# Designing a nanobody against a CHC2-type zinc finger protein

The target was a CHC2-type zinc finger domain-containing protein from [Eubacterium] siraeum, possibly a single domain of the full protein.

Target sequence: MSFSKSKPSNYVTKEQIERARNVDMVEFLERTEGFSVKKSGNGYRCDVHDSLFITNDRKGWYWNSRDEGGNNAIAFCMKIYGQSFTEAVKSLCGDI

Starting nanobody: QVQLQESGGGLVQAGDSLRLSCTTSGSTFKAYLMGWFRQAPGEEREFGASIRWGGLASYADSVKGRFTISRDNAKNTVYLQMNSLKAEDTAVYYCAAGEPLGILEPDSVDYWGQGTQVTVSS

Co-folded model of the target and the binder:
């Protein structure tokens, strides 16, 4: 039986990554930023008038005016909020 | 128009803790990205910490693990809990407000407070 506790605190588990990858972008943005995200066309947009689009499955995003996009909230936290991968996963798994 | 008022600064010993507060007043329902910068004499104003409306926080490496930012949206107040203070934490601390979805940088700050002095003696 091997049971290790020597990992550095900057690692994340596969379970944490999968949980973070599946975060609902609409709920995440409404909770994190405090503004409304509404159905618009074949997806969602913020109630502030900007070019941030959320895909119909509520996972991916594209911000046209910044030419930035991603398939999940991890990518959003990294590209838009400037977080590292480990920071993004941990923040999304905390109390999202 | 938004106004920011800091409080809680003072003189403390190295290793002590101190809690700063920043109360917002004025403009209405925008959910600002809030944060703290600091400026030591002769230095440029540097980022310390930020917190989004929902509580997602970011920290400068120099304070990570020692400082904790939080907010009470019902009171329009942001806090900075500073633990394990060091002489190099001596600075004027400024509350800052910026646009949601942004990153808080000196050039992106929409509103600054007047500042509160923190002095850490060793």
């Amino acid at each position: 039986m091997s049971f290790s506790k020597s990992k550095p605190s900057n690692y994340v588990t596969k379970e944490q990554i999968e949980r973070a990858r599946n975060v609902d972008m609409v709920e995440f943005l409404e909770r994190t930023e405090g503004f409304s995200v509404k159905k618009s066309g074949n997806g969602y947009r913020c109630d502030v008038h900007d070019s941030l689009f959320i895909t119909n499955d509520r996972k991916g995003w594209y911000w046209n005016s910044r030419d930035e996009g991603g398939n999940n909230a991890i990518a959003f936290c990294m590209k838009i909020y400037g977080q590292s991968f480990t920071e993004a996963v941990k923040s999304l798994c905390g109390d999202i | 128009q938004v106004q920011l008022q800091e409080s809680g600064g003072g003189l403390v010993q190295a290793g002590d803790s101190l809690r700063l507060s920043c109360t917002t007043s004025g403009s209405t329902f925008k959910a600002y990205l809030m944060g703290w910068f600091r400026q030591a004499p002769g230095e440029e104003r540097e980022f310390g910490a930020s917190i989004r409306w929902g509580g997602l926080a970011s920290y400068a490496d120099s304070v990570k693990g020692r400082f904790t930012i939080s907010r009470d949206n019902a009171k329009n107040t942001v806090y900075l809990q500073m633990n394990s203070l060091k002489a190099e934490d001596t600075a004027v601390y400024y509350c800052a407000a910026g646009e949601p979805l942004g990153i808080l940088e000196p050039d992106s700050v929409d509103y600054w407070g007047q500042g509160t002095q923190v002095t850490v003696s060793s």

The site combined helix residues T32, E33, F76 and Y81 with loop residues G34 and F35 and strand residue W63. It offered aromatic side chains, a negative charge and backbone groups available for hydrogen bonding. The nanobody met it with all three binding loops, CDR1, CDR2 and CDR3. Numbering runs sequentially along each chain and follows no antibody scheme.

Each mutant was made from the best design so far, called the reference, and compared with it. All structures and binding effects were computed rather than measured, so they may be mistaken.

## 1. L101->V

In CDR3, L101->V was predicted to boost binding. Leucine had packed against target E33, F35, W63 and F76, with a hydrogen bond from its backbone to E33. Valine kept all of this and added target H49, although binder W53 lost a backbone hydrogen bond to target T32. The shorter side chain may have seated the loop better in this aromatic pocket. The mutant became the reference.

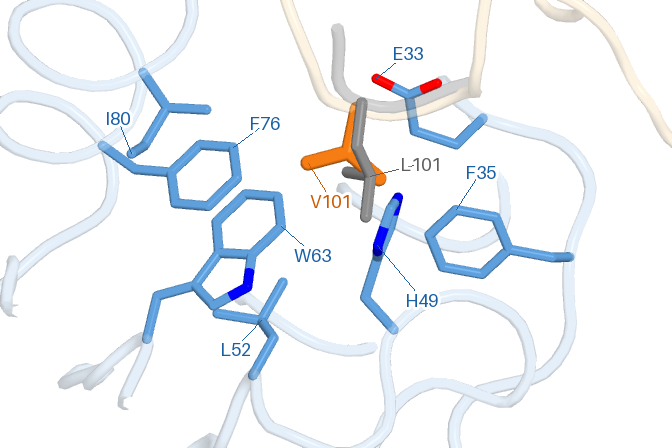
L101->V near target E33, F35, H49, W63 and F76, with the old side chain gray, the new one orange and target residues blue. These views use one predicted model apiece and draw its polar contacts as dashes; some don't hold up in repeat predictions, and the text doesn't count them.

## 2. I103->V

The CDR3 substitution I103->V was predicted to be tolerated, with little change. Both side chains rested on target Y81, suggesting that isoleucine's extra carbon contributed little. The reference kept I103.

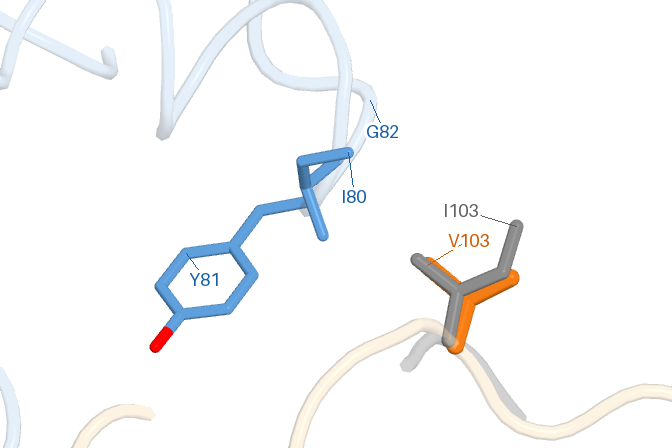
I103->V beside target I80, Y81 and G82.

## 3. G54->E

G54->E, in CDR2, brought a large predicted loss. Glycine had formed a backbone-to-backbone hydrogen bond with target T32, whereas the mutant could not be placed reliably on the target. Such a close approach of two backbones may leave no room for a side chain.

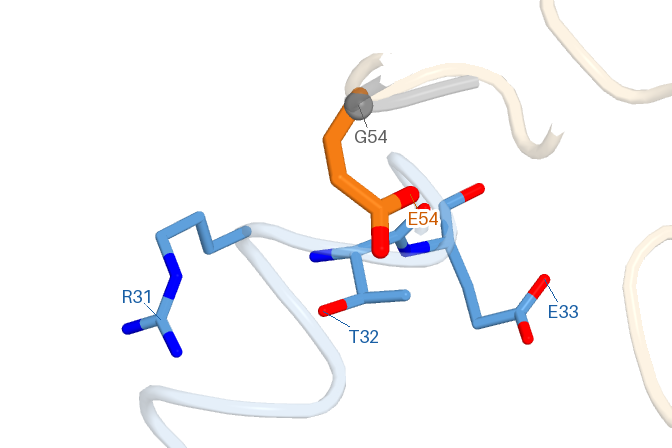
G54->E overlaid on the reference pose, near target R31, T32 and E33.

## 4. F29->S

In CDR1, F29->S was expected to enhance affinity. Neither the aromatic ring nor the small, polar serine touched the target consistently, so the contacts did not explain the gain. S29 was carried forward alongside V101.

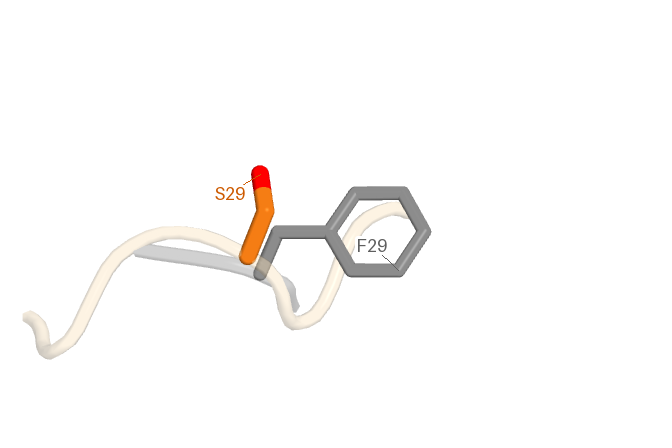
F29->S, with no target residue near enough to draw.

## 5. E105->T

E105->T was computed to be roughly neutral. It removed a negative charge from CDR3, but neither residue made a lasting contact with the target. The reference stayed as it was.

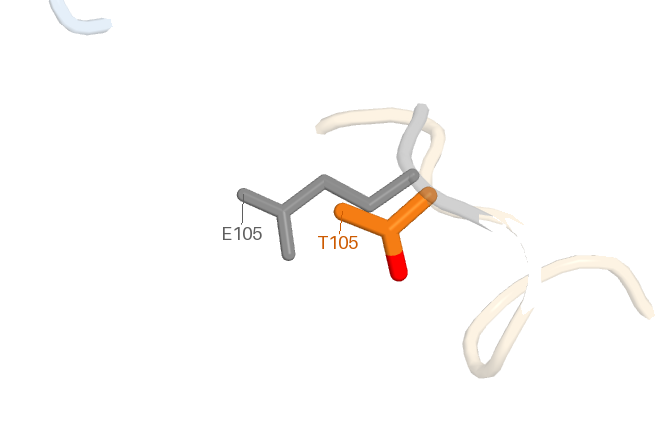
E105->T, with no target residue within drawing range.

## 6. V101->F

V101->F was predicted to diminish binding sharply. Phenylalanine retained valine's pocket contacts and also reached target L29 and C46. However, neighboring binder P100 lost two interactions present in the reference: packing against target V48 and a backbone hydrogen bond to target H49. The bulky ring probably displaced the loop, so extra contacts at one position came at a cost to the next. V101 was retained.

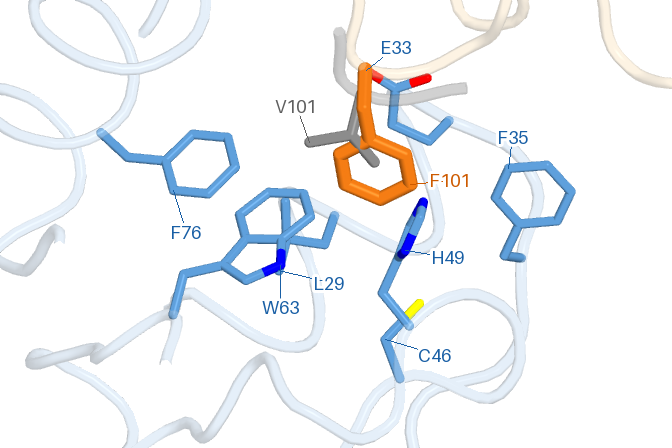
V101->F among target L29, E33, F35, C46, H49, W63 and F76.

## 7. R52->Y and L56->F

Together, the CDR2 substitutions R52->Y and L56->F were computed to be highly unfavorable. Both original residues had lain against target T32 and Y81, and R52 had formed a salt bridge with target E33. The mutant had no dependable binding pose. Losing the charge pair was a plausible cause, but this mutant could not separate the two substitutions, and neither was kept.

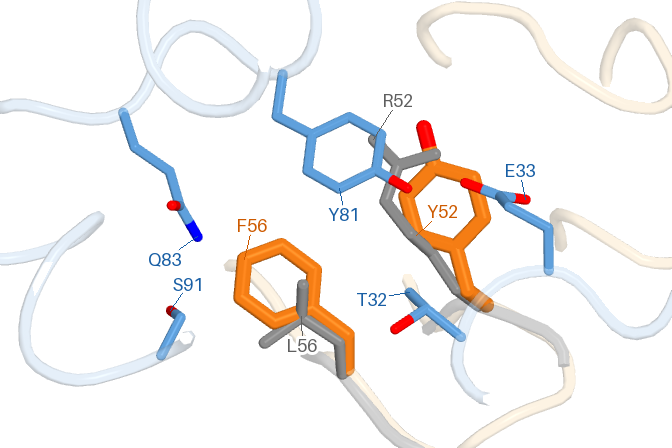
R52->Y and L56->F overlaid on the reference pose, near target T32, E33 and Y81.

## 8. A31->T and E105->T

Combining A31->T in CDR1 with E105->T in CDR3 gave a predicted gain. T31 preserved alanine's packing against target G34 and added a hydrogen bond to the backbone of target E33, an interaction suited to threonine's hydroxyl. Binder position 105 still had no steady contact. Since E105->T alone had changed little in the same reference, A31->T was the likelier source of the gain. Both entered the reference.

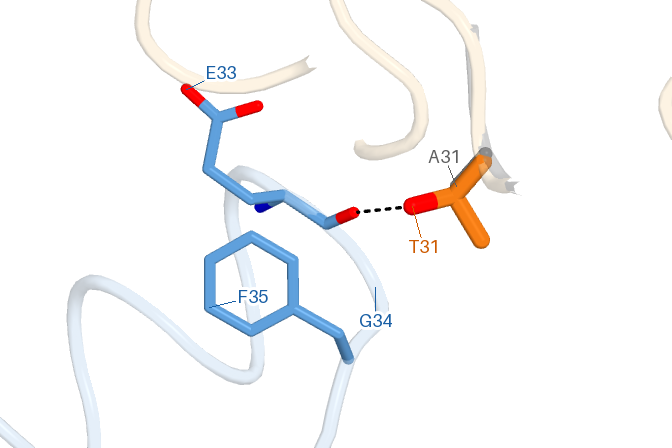
A31->T beside target E33, G34 and F35.

## 9. L56->F

On its own, L56->F was expected to reduce affinity. Phenylalanine kept leucine's contacts with target T32 and Y81 and added target S91, so the contacts offered no clear explanation. The rigid ring may have fitted less comfortably than leucine, which stayed. This loss was milder than that of mutant 7, suggesting that R52->Y had contributed there.

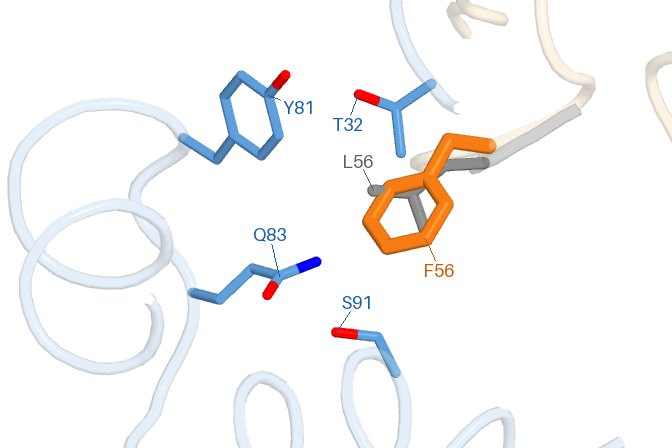
L56->F near target T32, Y81, Q83 and S91.

## 10. R52->K

R52->K was predicted to be severely damaging. Lysine preserved the positive charge, yet no reliable complex emerged. Charge alone therefore seemed insufficient: arginine's reach and flat guanidinium group may have been needed to pair with target E33 while lying against T32 and Y81.

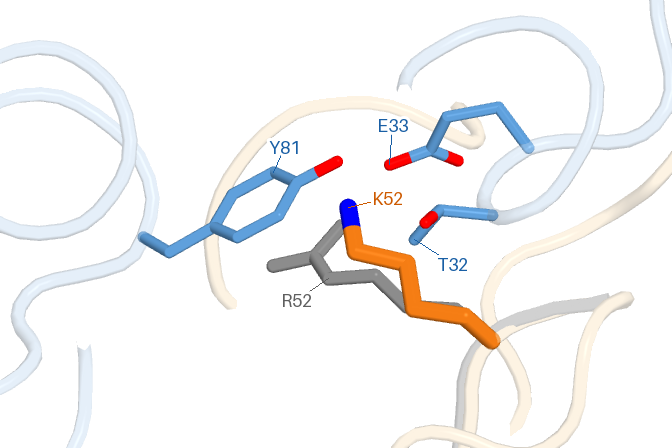
R52->K overlaid on the reference pose, near target T32, E33 and Y81.

## 11. G54->Q

A large predicted loss followed from G54->Q. Where glycine had bonded to the backbone of target T32, glutamine left the binding pose uncertain. Glutamine resembles glutamate but is neutral, so negative charge alone was unlikely to explain mutant 3.

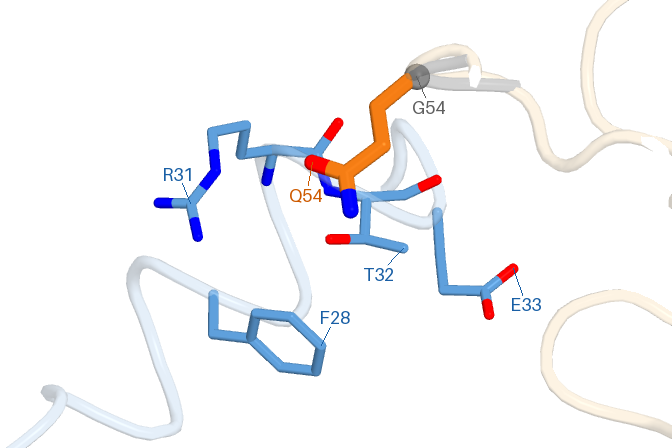
G54->Q overlaid on the reference pose, near target F28, R31, T32 and E33.

## 12. G54->D

G54->D was computed to be strongly unfavorable. Aspartate is shorter than glutamate, but it too gave no trustworthy pose. Even this side chain may have been too large beside target T32, or the loop may have needed a backbone shape that glycine adopts most easily.

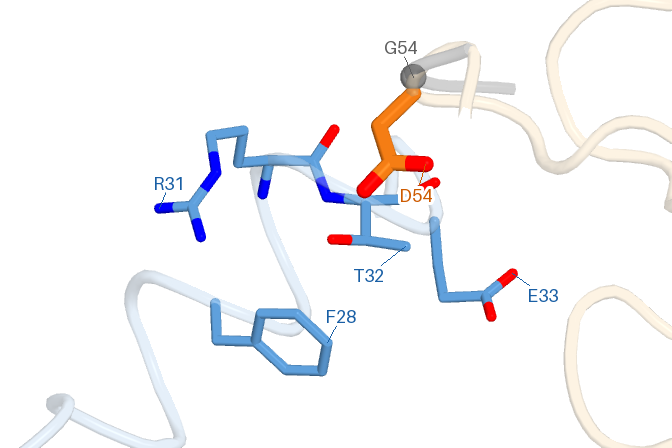
G54->D overlaid on the reference pose, beside target F28, R31, T32 and E33.

## 13. P100->Q

In CDR3, P100->Q was expected to reduce affinity greatly. Proline had packed against target F35 and V48 and made a backbone hydrogen bond to H49, whereas glutamine only grazed H49. Proline's ring probably supplied both a nonpolar surface and a restraint on the loop that flexible, polar glutamine could not replace.

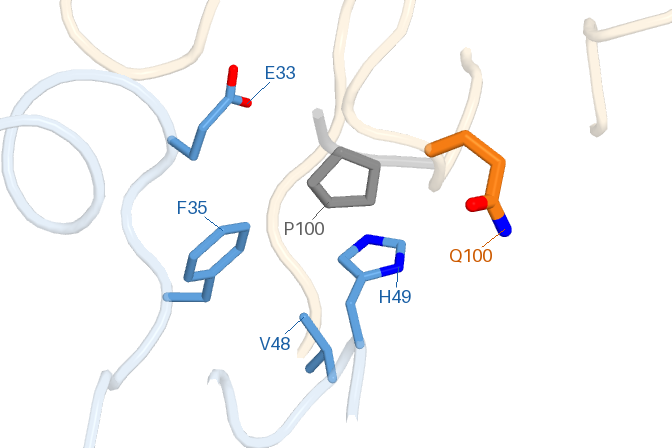
P100->Q near target E33, F35, V48 and H49.

## 14. V101->F

V101->F, now made in the reference carrying T31 and T105, produced a large predicted loss. The ring again reached target L29 and C46, but this time gave up valine's contact with H49. Binder P100 again lost its hold on target V48 and H49, supporting the inference that too much bulk here shifted the loop.

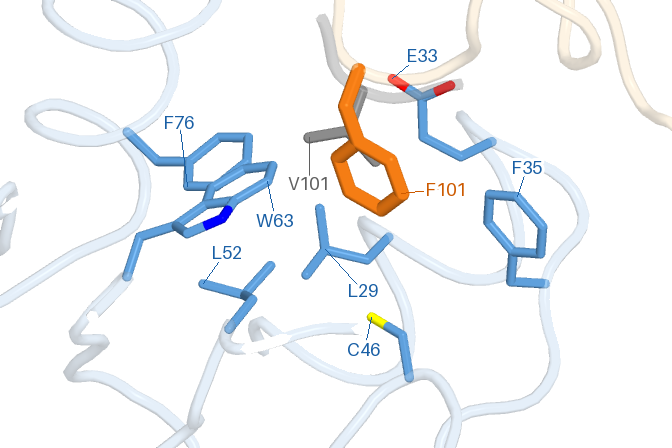
V101->F among target L29, E33, F35, C46, W63 and F76.

## 15. T31->K

The CDR1 substitution T31->K was predicted to diminish binding. Lysine still touched target G34, but hydrogen-bonded to the backbone of G34 instead of E33. Elsewhere, binder R52 lost its packing against target T32, as did binder P100 against target V48. The longer side chain may have nudged the whole nanobody, and T31 was kept.

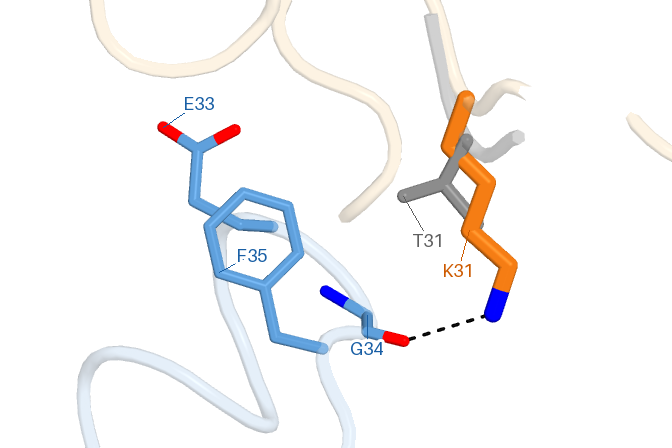
T31->K beside target E33, G34 and F35.

## 16. G54->R

G54->R was predicted to be highly damaging. Glycine's backbone pairing with target T32 gave way to a complex that could not be modelled with confidence. Acidic, neutral and basic replacements had all fared alike, pointing to limited space or backbone geometry as the likely constraint.

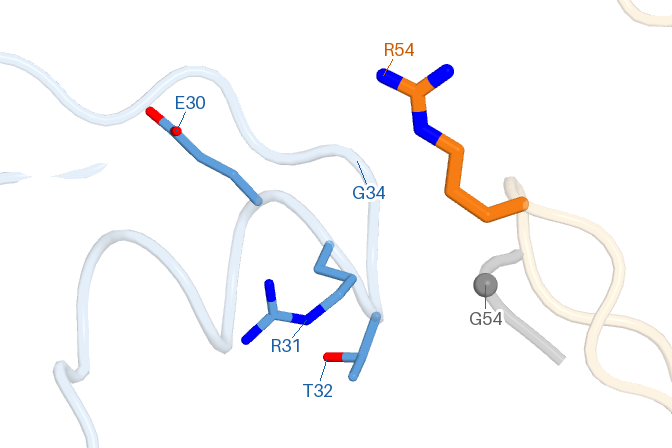
G54->R overlaid on the reference pose, near target E30, R31, T32 and G34.

## The final design and what the target favored

The best design was mutant 8, carrying F29->S, A31->T, L101->V and E105->T. It showed a large predicted gain over the start, and its interface was modelled with confidence.

Final nanobody: QVQLQESGGGLVQAGDSLRLSCTTSGSTSKTYLMGWFRQAPGEEREFGASIRWGGLASYADSVKGRFTISRDNAKNTVYLQMNSLKAEDTAVYYCAAGEPVGILTPDSVDYWGQGTQVTVSS

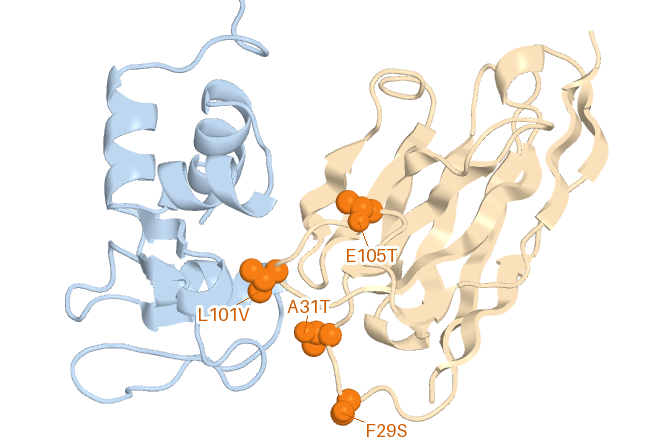
The final complex, with the target pale blue, the binder pale orange and side chains that differ from the start as orange spheres.

The predictions favored a binder that gripped the target's T32 to G34 stretch closely. This called for arginine at binder position 52 to pair with target E33, glycine at 54 to meet the T32 backbone, and probably a small hydrogen-bonding residue such as threonine at 31. Binder W53 also lay against this stretch, and framework K64 formed a salt bridge with target E87, but neither was varied.

On the aromatic surface, the predictions favored compact nonpolar side chains: proline at binder position 100, valine in the pocket at 101, and, against target Y81, leucine at 56 and either isoleucine or valine at 103. Outside the interface, serine was preferred to phenylalanine at binder position 29, while 105 accepted glutamate or threonine.

The changes to avoid in the binder were replacing G54, exchanging R52 even for lysine, and putting glutamine at 100 or lysine at 31. Phenylalanine at 56 or 101 was also disfavored: it touched more of the target yet lowered predicted affinity.